# Tuning an antibody against a bacterial PDZ protein

The target was a PDZ domain-containing protein from Myxococcia, and the sequence used may represent just one domain of it. Its binding site lay mostly across strands, bordered by loops and a short stretch of helix.

Target sequence: MSPQSRKAAALALGIAFLASCGGAGRGQPAGGIHAKLGYSEGGGLRVVEAPAGGAADLAGIRTNDVIITINGVSVRELDYEEIVERLRGPVGSTVQLEVFRAGEVNTVVVMRQAYSR

The starting binder was an antibody Fv: VH: EVQLVESGPALVKPTQTLTLTCSFSGFSLGTGLVGISWIRQPPGKALEWLALILVYKTFEYITYSSSLKTRLTISKDTSKSQVVLTMTNMDPVDTATYYCARMGYDKTRRANYFDLWGRGTLVTVSS VL: QPVLTQPPSASGTPGQRVTISCSGSSSNIGAQAVSWYQQVPGTAPKLLIYGNNQRPSGVPDRFSGSKSATSASLAISGLQSEDEADYYCAAVDENVTNPWVFGGGTKLTVL

Computed backbone of the complex, before any changes:
Amino acid sequence: MSPQSRKAAALALGIAFLASCGGAGRGQPAGGIHAKLGYSEGGGLRVVEAPAGGAADLAGIRTNDVIITINGVSVRELDYEEIVERLRGPVGSTVQLEVFRAGEVNTVVVMRQAYSR
Amino acid sequence: EVQLVESGPALVKPTQTLTLTCSFSGFSLGTGLVGISWIRQPPGKALEWLALILVYKTFEYITYSSSLKTRLTISKDTSKSQVVLTMTNMDPVDTATYYCARMGYDKTRRANYFDLWGRGTLVTVSS
Amino acid sequence: QPVLTQPPSASGTPGQRVTISCSGSSSNIGAQAVSWYQQVPGTAPKLLIYGNNQRPSGVPDRFSGSKSATSASLAISGLQSEDEADYYCAAVDENVTNPWVFGGGTKLTVL
Repeated sequence: MSPQSRKAAALALGIAFLASCGGAGRGQPAGGIHAKLGYSEGGGLRVVEAPAGGAADLAGIRTNDVIITINGVSVRELDYEEIVERLRGPVGSTVQLEVFRAGEVNTVVVMRQAYSR
Repeated sequence: EVQLVESGPALVKPTQTLTLTCSFSGFSLGTGLVGISWIRQPPGKALEWLALILVYKTFEYITYSSSLKTRLTISKDTSKSQVVLTMTNMDPVDTATYYCARMGYDKTRRANYFDLWGRGTLVTVSS
Repeated sequence: QPVLTQPPSASGTPGQRVTISCSGSSSNIGAQAVSWYQQVPGTAPKLLIYGNNQRPSGVPDRFSGSKSATSASLAISGLQSEDEADYYCAAVDENVTNPWVFGGGTKLTVL
């Protein structure tokens, strides 16, 4: 899969919605923010959907918000794999996002959730 | 000193494309949430907002007046400290003074406002 | 047509208090902070009030702003001849028609 194909896959939504926890693991499963994301023309990640009750929704993220930074690093400077890696992490850990909405930039802290089957 | 200066043609013929440049100094785009907007005023009439480019770090957000969106393009050139507005298919009704203005943001009050204005440049559209 | 409605004119004598209204809707003034601009004839607009009621440095304290529901008001106490100007309110509109909206302006005459 070429880097450009993985970039297009990042636009295919559900980057943070991985079923990687489907195994019979007893360790701490990988968590995410439960949001469908796509690249924004302005150099961020537009929230296509933040399902009710998911980590992004609980943190106050809304549809059409634009994620500008992940833990202080600009999304424009990250490729697809780096974005996925930074959004994923141990369940219960946090990720800090700067989010653009309606002419404002706000810091949002999201507690990563386990993906259900 | 912090300032904005508009430049461009004083006279444009109908159907031509207008290009206006806003040269800014004494501040940078991107270290905080800062924008540059174009606002025009026909002689003796009210202010009319045209376009905005907001910048935060490497992120850009661009919006246009909905009635003029198909005729407007706003862009920045960070290396020259400039913002450029292009407006296509000019008509005599577009005769106005064109201002660029800086849009600031007060996070505590969640307020956007135009805190710095250029002197404006009169553009007359006439055959 | 401006989305924000202002009276086209207002007047007062030196020393009086004058108010200028700005009527909007739930998508603009009802949801967003209001700013006010003063434009002396022949000059560029100047920020007078932001965040509904905040004065930037250099604006005299006789200028004040307020907001209630979907309306805003600019008050000028101790009116002076130099206050003769056009006054505009502005706000962001959360609807997509025009993201920034200005009032139609109020020409203040000092008699």

Residues are numbered sequentially along each chain, not by an antibody convention. All structures and outcomes described here were computed rather than measured.

On the target, Val66, Ile68, Phe100 and Val105 offered a hydrophobic surface, with charges supplied by Arg76, Glu77, Glu98 and Glu104. The starting antibody met this site with its three heavy-chain CDR loops. Each mutant was built on, and compared with, the best design so far, called the incumbent.

## The heavy-chain footprint

One would expect the heavy-chain F59M+Y105F mutant to bind far more weakly than the incumbent. In CDR-H2, Phe59 had rested against the target's Gly42, Val66, Ile68 and Phe100, while Tyr105 in CDR-H3 lay against target Glu104. Methionine kept the hydrophobic character but gave up the flat ring, and phenylalanine removed a hydroxyl. The mutant could not be placed reliably on the target, and the effects of the two substitutions could not be separated.

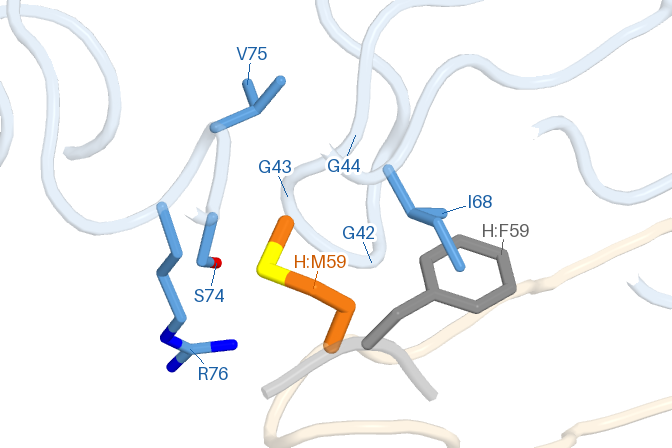
Heavy-chain F59M, with the old side chain in gray, the new one in orange, and target residues including Gly42, Ile68 and Arg76 in blue. Each close-up shows one of several predicted models, with close polar atoms joined by dashes; the text goes by what most predictions agree on, which may be fewer bonds.

When heavy-chain T58I+R110K was introduced, predicted binding was greatly weakened. Thr58 in CDR-H2 had leaned on target Arg76 and made a backbone hydrogen bond to it, and Arg110 in CDR-H3 had formed a salt bridge with target Glu104. No dependable binding geometry emerged. Isoleucine may have suited its polar surroundings poorly, or lysine may have failed to replace arginine's broad guanidinium group despite keeping the charge.

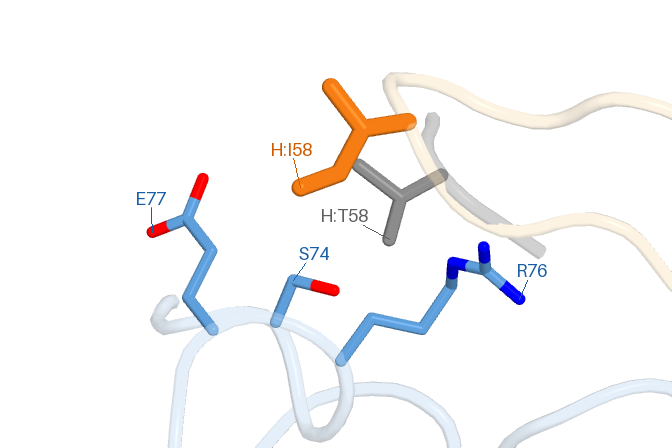
Heavy-chain T58I beside target Ser74, Arg76 and Glu77.

Set against the incumbent, heavy-chain L33F+F59N was predicted to bind much more weakly. Leu33 in CDR-H1 had nestled against target Glu104 and Val105. The mutant added bulk there and replaced the ring of heavy-chain Phe59 with a small polar amide, plausibly a poor partner for a hydrophobic patch. Its modelled position was too uncertain to reveal new contacts.

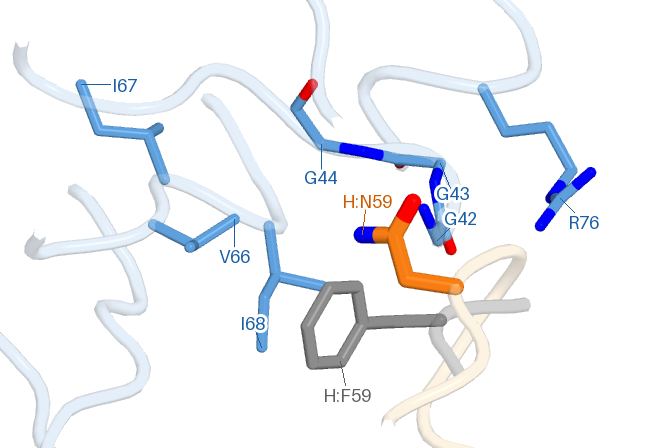
Heavy-chain F59N, overlaid on the earlier design's pose, with target Gly42, Val66 and Ile68.

The heavy-chain T58Y+N112Y mutant was computed to bind about as strongly as the incumbent. Tyr58 reached beyond target Arg76 to Gly43, Gly44, Ile68 and Ser74, hydrogen bonding to the backbones of Gly44 and Ile68, though the backbone bond to Arg76 disappeared. In CDR-H3, Tyr112 kept asparagine's hydrogen bond to the backbone of target Gly103, packed against that residue and also bonded to the backbone of Ala102.

Elsewhere in the heavy chain, Phe59 gained contact with target Gly43, and Tyr105 and Lys107 gained hydrogen bonds to target Glu104 and Asn106, respectively, while Arg110 stopped packing against Glu104. The richer network brought no clear advantage, so the starting design stayed.

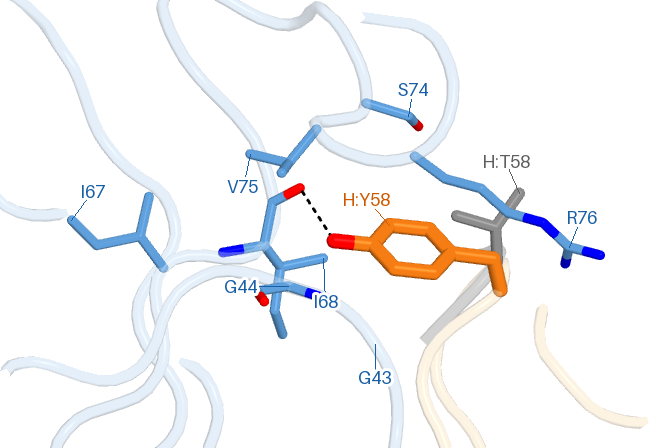
Heavy-chain T58Y among target Gly43, Gly44, Ile68, Ser74 and Arg76.

The prediction for heavy-chain L33G+T58D was that it greatly weakened binding. Glycine removed the side chain that had lain against target Glu104 and Val105, and may have loosened CDR-H1. Aspartate brought a negative charge to the position beside target Arg76. With no trustworthy complex to inspect, neither substitution could be blamed alone.

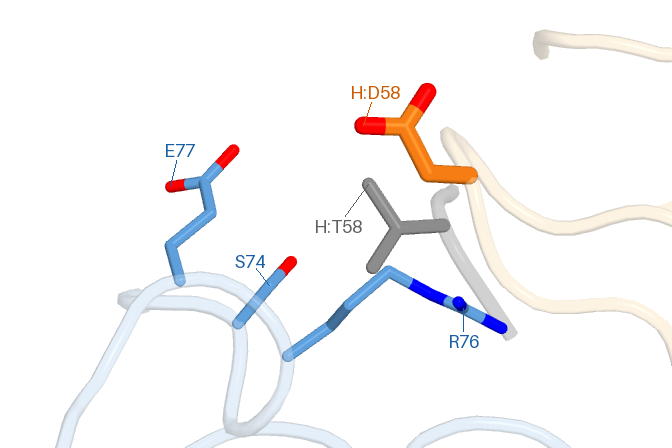
Heavy-chain T58D, overlaid on the earlier design's pose, with target Ser74, Arg76 and Glu77.

Carrying heavy-chain K57T+Y61F, the antibody was expected to attach far less firmly. In CDR-H2, Lys57 had formed a salt bridge with target Glu98, and Tyr61 had rested on target Phe100. Phenylalanine preserved the ring whereas threonine erased the charge, making the lost bridge the likelier cause. That remained an inference, as the mutant had no well-defined placement.

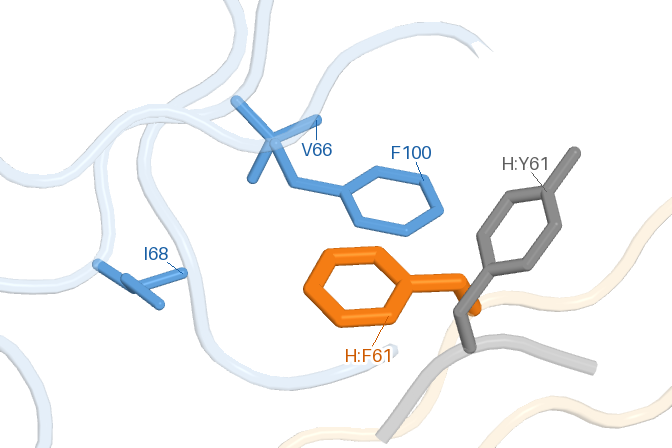
Heavy-chain Y61F with target Val66, Ile68 and Phe100.

## CDR-H3 at Glu104 and CDR-H2 at the hydrophobic patch

One would expect heavy-chain Y105N to bind more tightly than the incumbent. Where tyrosine had packed against target Glu104, asparagine only grazed Gly103 and Glu104. Heavy-chain Lys107 gained a hydrogen bond to the backbone of target Val105, but heavy-chain Arg110 lost its salt bridge and Asn112 its bond to target Gly103. These contacts did not readily explain the gain. The mutant became the incumbent.

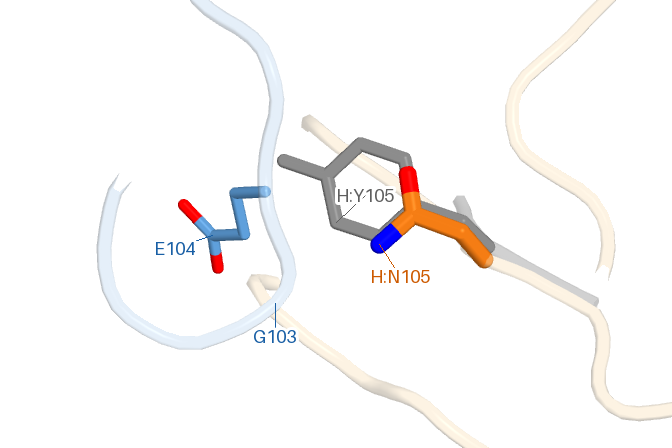
Heavy-chain Y105N beside target Gly103 and Glu104.

When heavy-chain F59L was introduced into this incumbent, modelled binding fell sharply. Leucine replaced the ring that had spanned target Gly42, Val66, Ile68 and Phe100, and the antibody no longer had a convincing position on the target. Because this substitution came alone, it suggested that hydrophobicity was not enough: the patch probably needed phenylalanine's size and flat shape. That reading also fitted the earlier methionine and asparagine mutants.

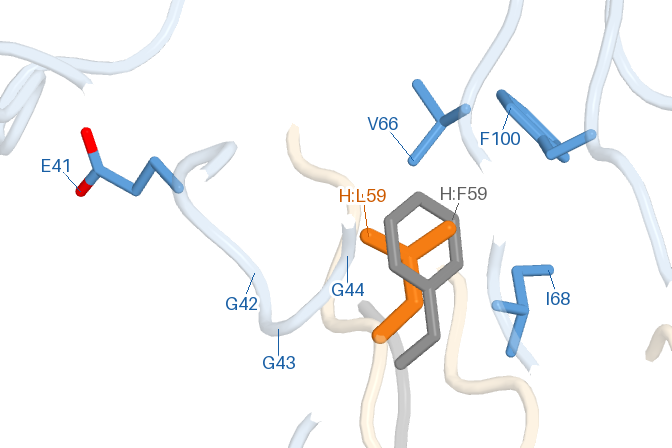
Heavy-chain F59L, overlaid on the earlier design's pose, with target Gly42, Val66, Ile68 and Phe100.

## The target's helix and Ala102 loop

Against the incumbent, heavy-chain T58D + light-chain Q32K was predicted to bind tighter. Asp58 retained threonine's packing and backbone hydrogen bond with target Arg76 and added a hydrogen bond to Ser74, although it sat near the like charge of target Glu77. In CDR-L1, Gln32 had made no lasting contact, whereas Lys32 brushed target Ala102. The salt bridge from heavy-chain Arg110 to target Glu104 also returned.

Both substitutions were carried forward, with the credit unresolved. Since aspartate was acceptable here, the earlier L33G+T58D result more likely reflected the loss of heavy-chain Leu33, though the backgrounds differed.

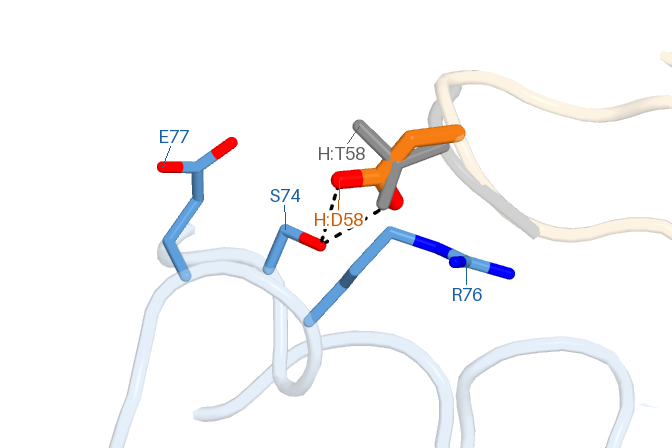
Heavy-chain T58D with target Ser74, Arg76 and Glu77.

The heavy-chain A111S mutant was computed to bind about as strongly as the incumbent. Neither alanine nor serine at this CDR-H3 position engaged the target consistently, so the added hydroxyl apparently had little to offer. It was not kept.

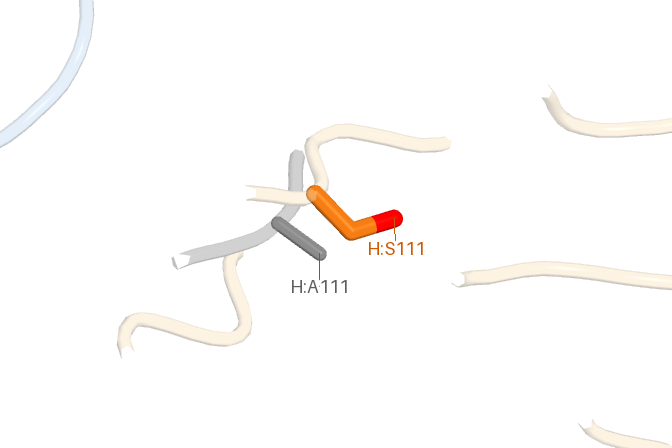
Heavy-chain A111S, with no target residue near enough to be drawn.

The prediction for light-chain K32S+V92R was that it left binding essentially unchanged. Serine gave up lysine's faint touch on target Ala102. In CDR-L3, where valine had made no regular contact, Arg92 packed against Ala102 and hydrogen bonded to its backbone. One positive side chain near this loop may simply have stood in for another. The incumbent stayed.

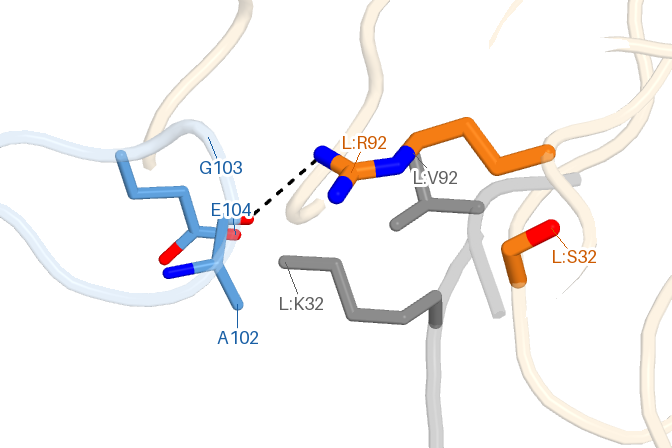
Light-chain K32S+V92R with target Ala102, Gly103 and Glu104.

## Around the target's Glu98 and Glu104

Carrying heavy-chain Y56E, the antibody was expected to attach with roughly equal firmness. Tyr56 in CDR-H2 had lain against target Ile68, Glu98 and Val105 and hydrogen bonded to Glu98. The mutant bound in a different orientation, with Glu56 against target Ile68 and Ser74 and hydrogen bonded to the serine. Repulsion from Glu98 might have encouraged the move, so the tie did not show that glutamate could do tyrosine's job. The substitution was not retained.

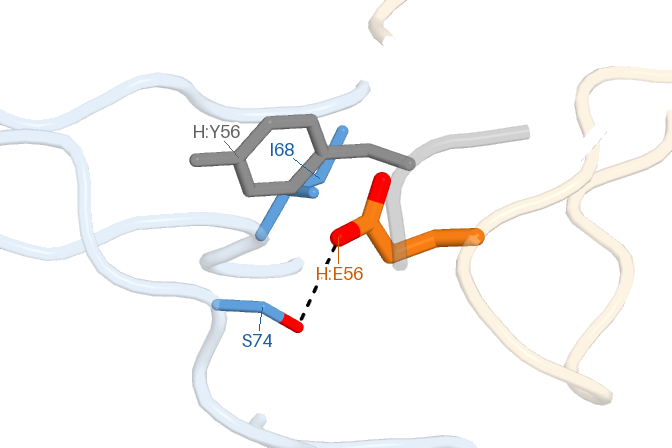
Heavy-chain Y56E with target Ile68 and Ser74, the old binder overlaid on the new pose.

One would expect heavy-chain T31P+N105Y to bind more tightly than the incumbent. Asn105 had only skimmed target Gly103, whereas the restored tyrosine packed against Glu104 and hydrogen bonded to it. Heavy-chain Lys107 lost its bond to the backbone of target Val105. In CDR-H1, neither Thr31 nor Pro31 held any persistent contact, though proline may have stiffened the loop.

This mutant became the incumbent. Removing the same tyrosine had helped earlier, so either proline supplied the gain or the preference at heavy-chain position 105 depended on the other substitutions present.

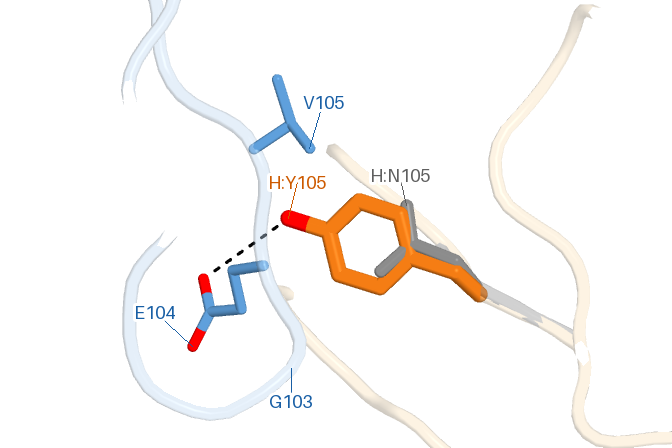
Heavy-chain N105Y with target Gly103, Glu104 and Val105.

When heavy-chain K57G+Y113F was introduced, predicted binding was severely weakened. Glycine abolished the salt bridge from Lys57 to target Glu98 and made no stable contact in its place, and the antibody shifted to another pose. Position 113 in CDR-H3 had no regular hold on the target with either ring. As with K57T+Y61F, a large loss accompanied removal of the lysine.

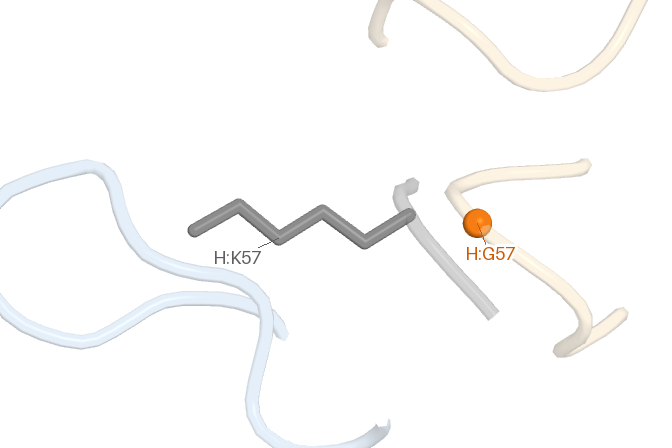
Heavy-chain K57G, the old binder overlaid on the new pose, with no target residue near enough to be drawn.

Compared with the incumbent, heavy-chain A111S+Y113F was predicted to bind about the same. Neither CDR-H3 position made sustained contact before or after, and the pair was not kept. Since A111S alone had also been neutral, Y113F appeared harmless, which pointed to K57G as the cause of the preceding loss.

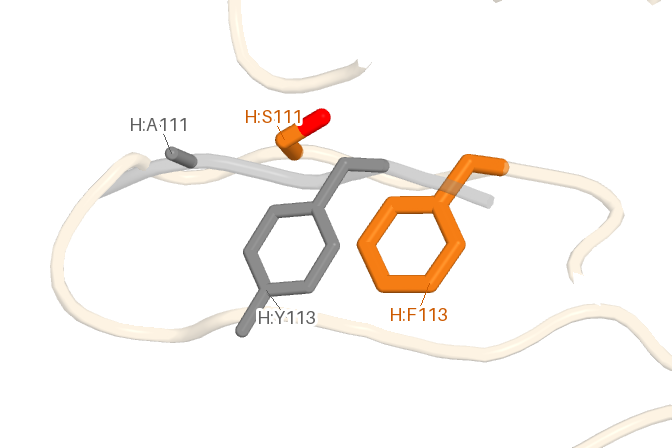
Heavy-chain A111S+Y113F, with no target residue close enough to show.

The prediction for heavy-chain Y56T was that it weakened binding drastically. In place of tyrosine's packing on target Ile68, Glu98 and Val105 and its hydrogen bond to Glu98, threonine made only glancing contact with Ile68 and Arg76 in an altered pose. It was perhaps too short either to fill the original site or to find compensating contacts as glutamate had. The incumbent stayed.

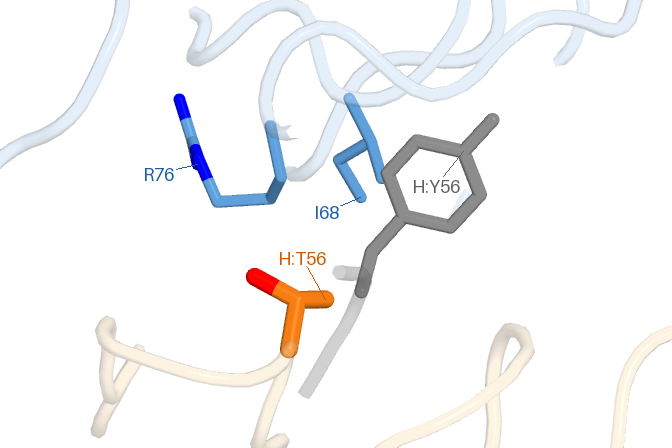
Heavy-chain Y56T with target Ile68 and Arg76, the old binder overlaid on the new pose.

## The whole interface

The best design overall carried heavy-chain T31P+T58D and light-chain Q32K, with heavy-chain position 105 back at its original tyrosine. It was predicted to bind far better than the start, and its interface was modelled with confidence. In this complex, light-chain Lys32 hydrogen bonded to the backbone of target Ala102 and formed a salt bridge with Glu104.

Final sequence: VH: EVQLVESGPALVKPTQTLTLTCSFSGFSLGPGLVGISWIRQPPGKALEWLALILVYKDFEYITYSSSLKTRLTISKDTSKSQVVLTMTNMDPVDTATYYCARMGYDKTRRANYFDLWGRGTLVTVSS VL: QPVLTQPPSASGTPGQRVTISCSGSSSNIGAKAVSWYQQVPGTAPKLLIYGNNQRPSGVPDRFSGSKSATSASLAISGLQSEDEADYYCAAVDENVTNPWVFGGGTKLTVL

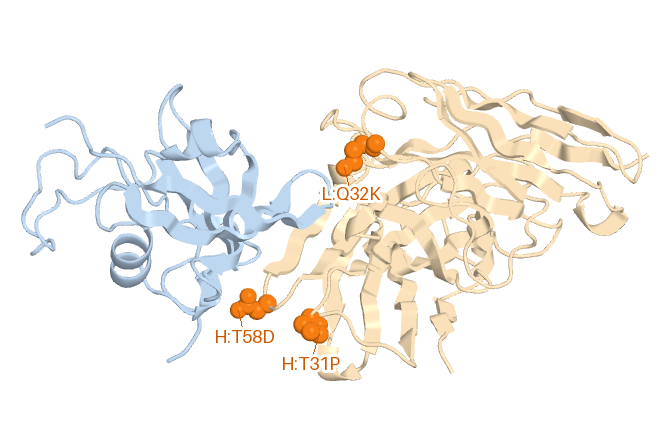
The final complex, with the target in pale blue, the binder in pale orange and the side chains that differ from the start as orange spheres.

The predictions favored an interface anchored by heavy-chain CDR-H2: an aromatic Phe59 on the hydrophobic patch, a positive Lys57 opposite target Glu98, and Tyr56 combining packing with a hydrogen bond. Heavy-chain Leu54 and Tyr61 covered target Phe100, and heavy-chain Leu33 seemed worth keeping, although none of these was tested alone. Heavy-chain position 58 accepted threonine, tyrosine or aspartate, all capable of side-chain hydrogen bonds.

Around target Glu104, the favored design supplied positive charge from heavy-chain Arg110 and light-chain Lys32, while the choice between tyrosine and asparagine at heavy-chain position 105 remained unsettled. The predictions argued against giving up the heavy chain's ring at 59 or its charge at 57, and against shortening 56 to threonine. They offered little reward for small changes at heavy-chain positions 111 and 113, or for added contacts in themselves.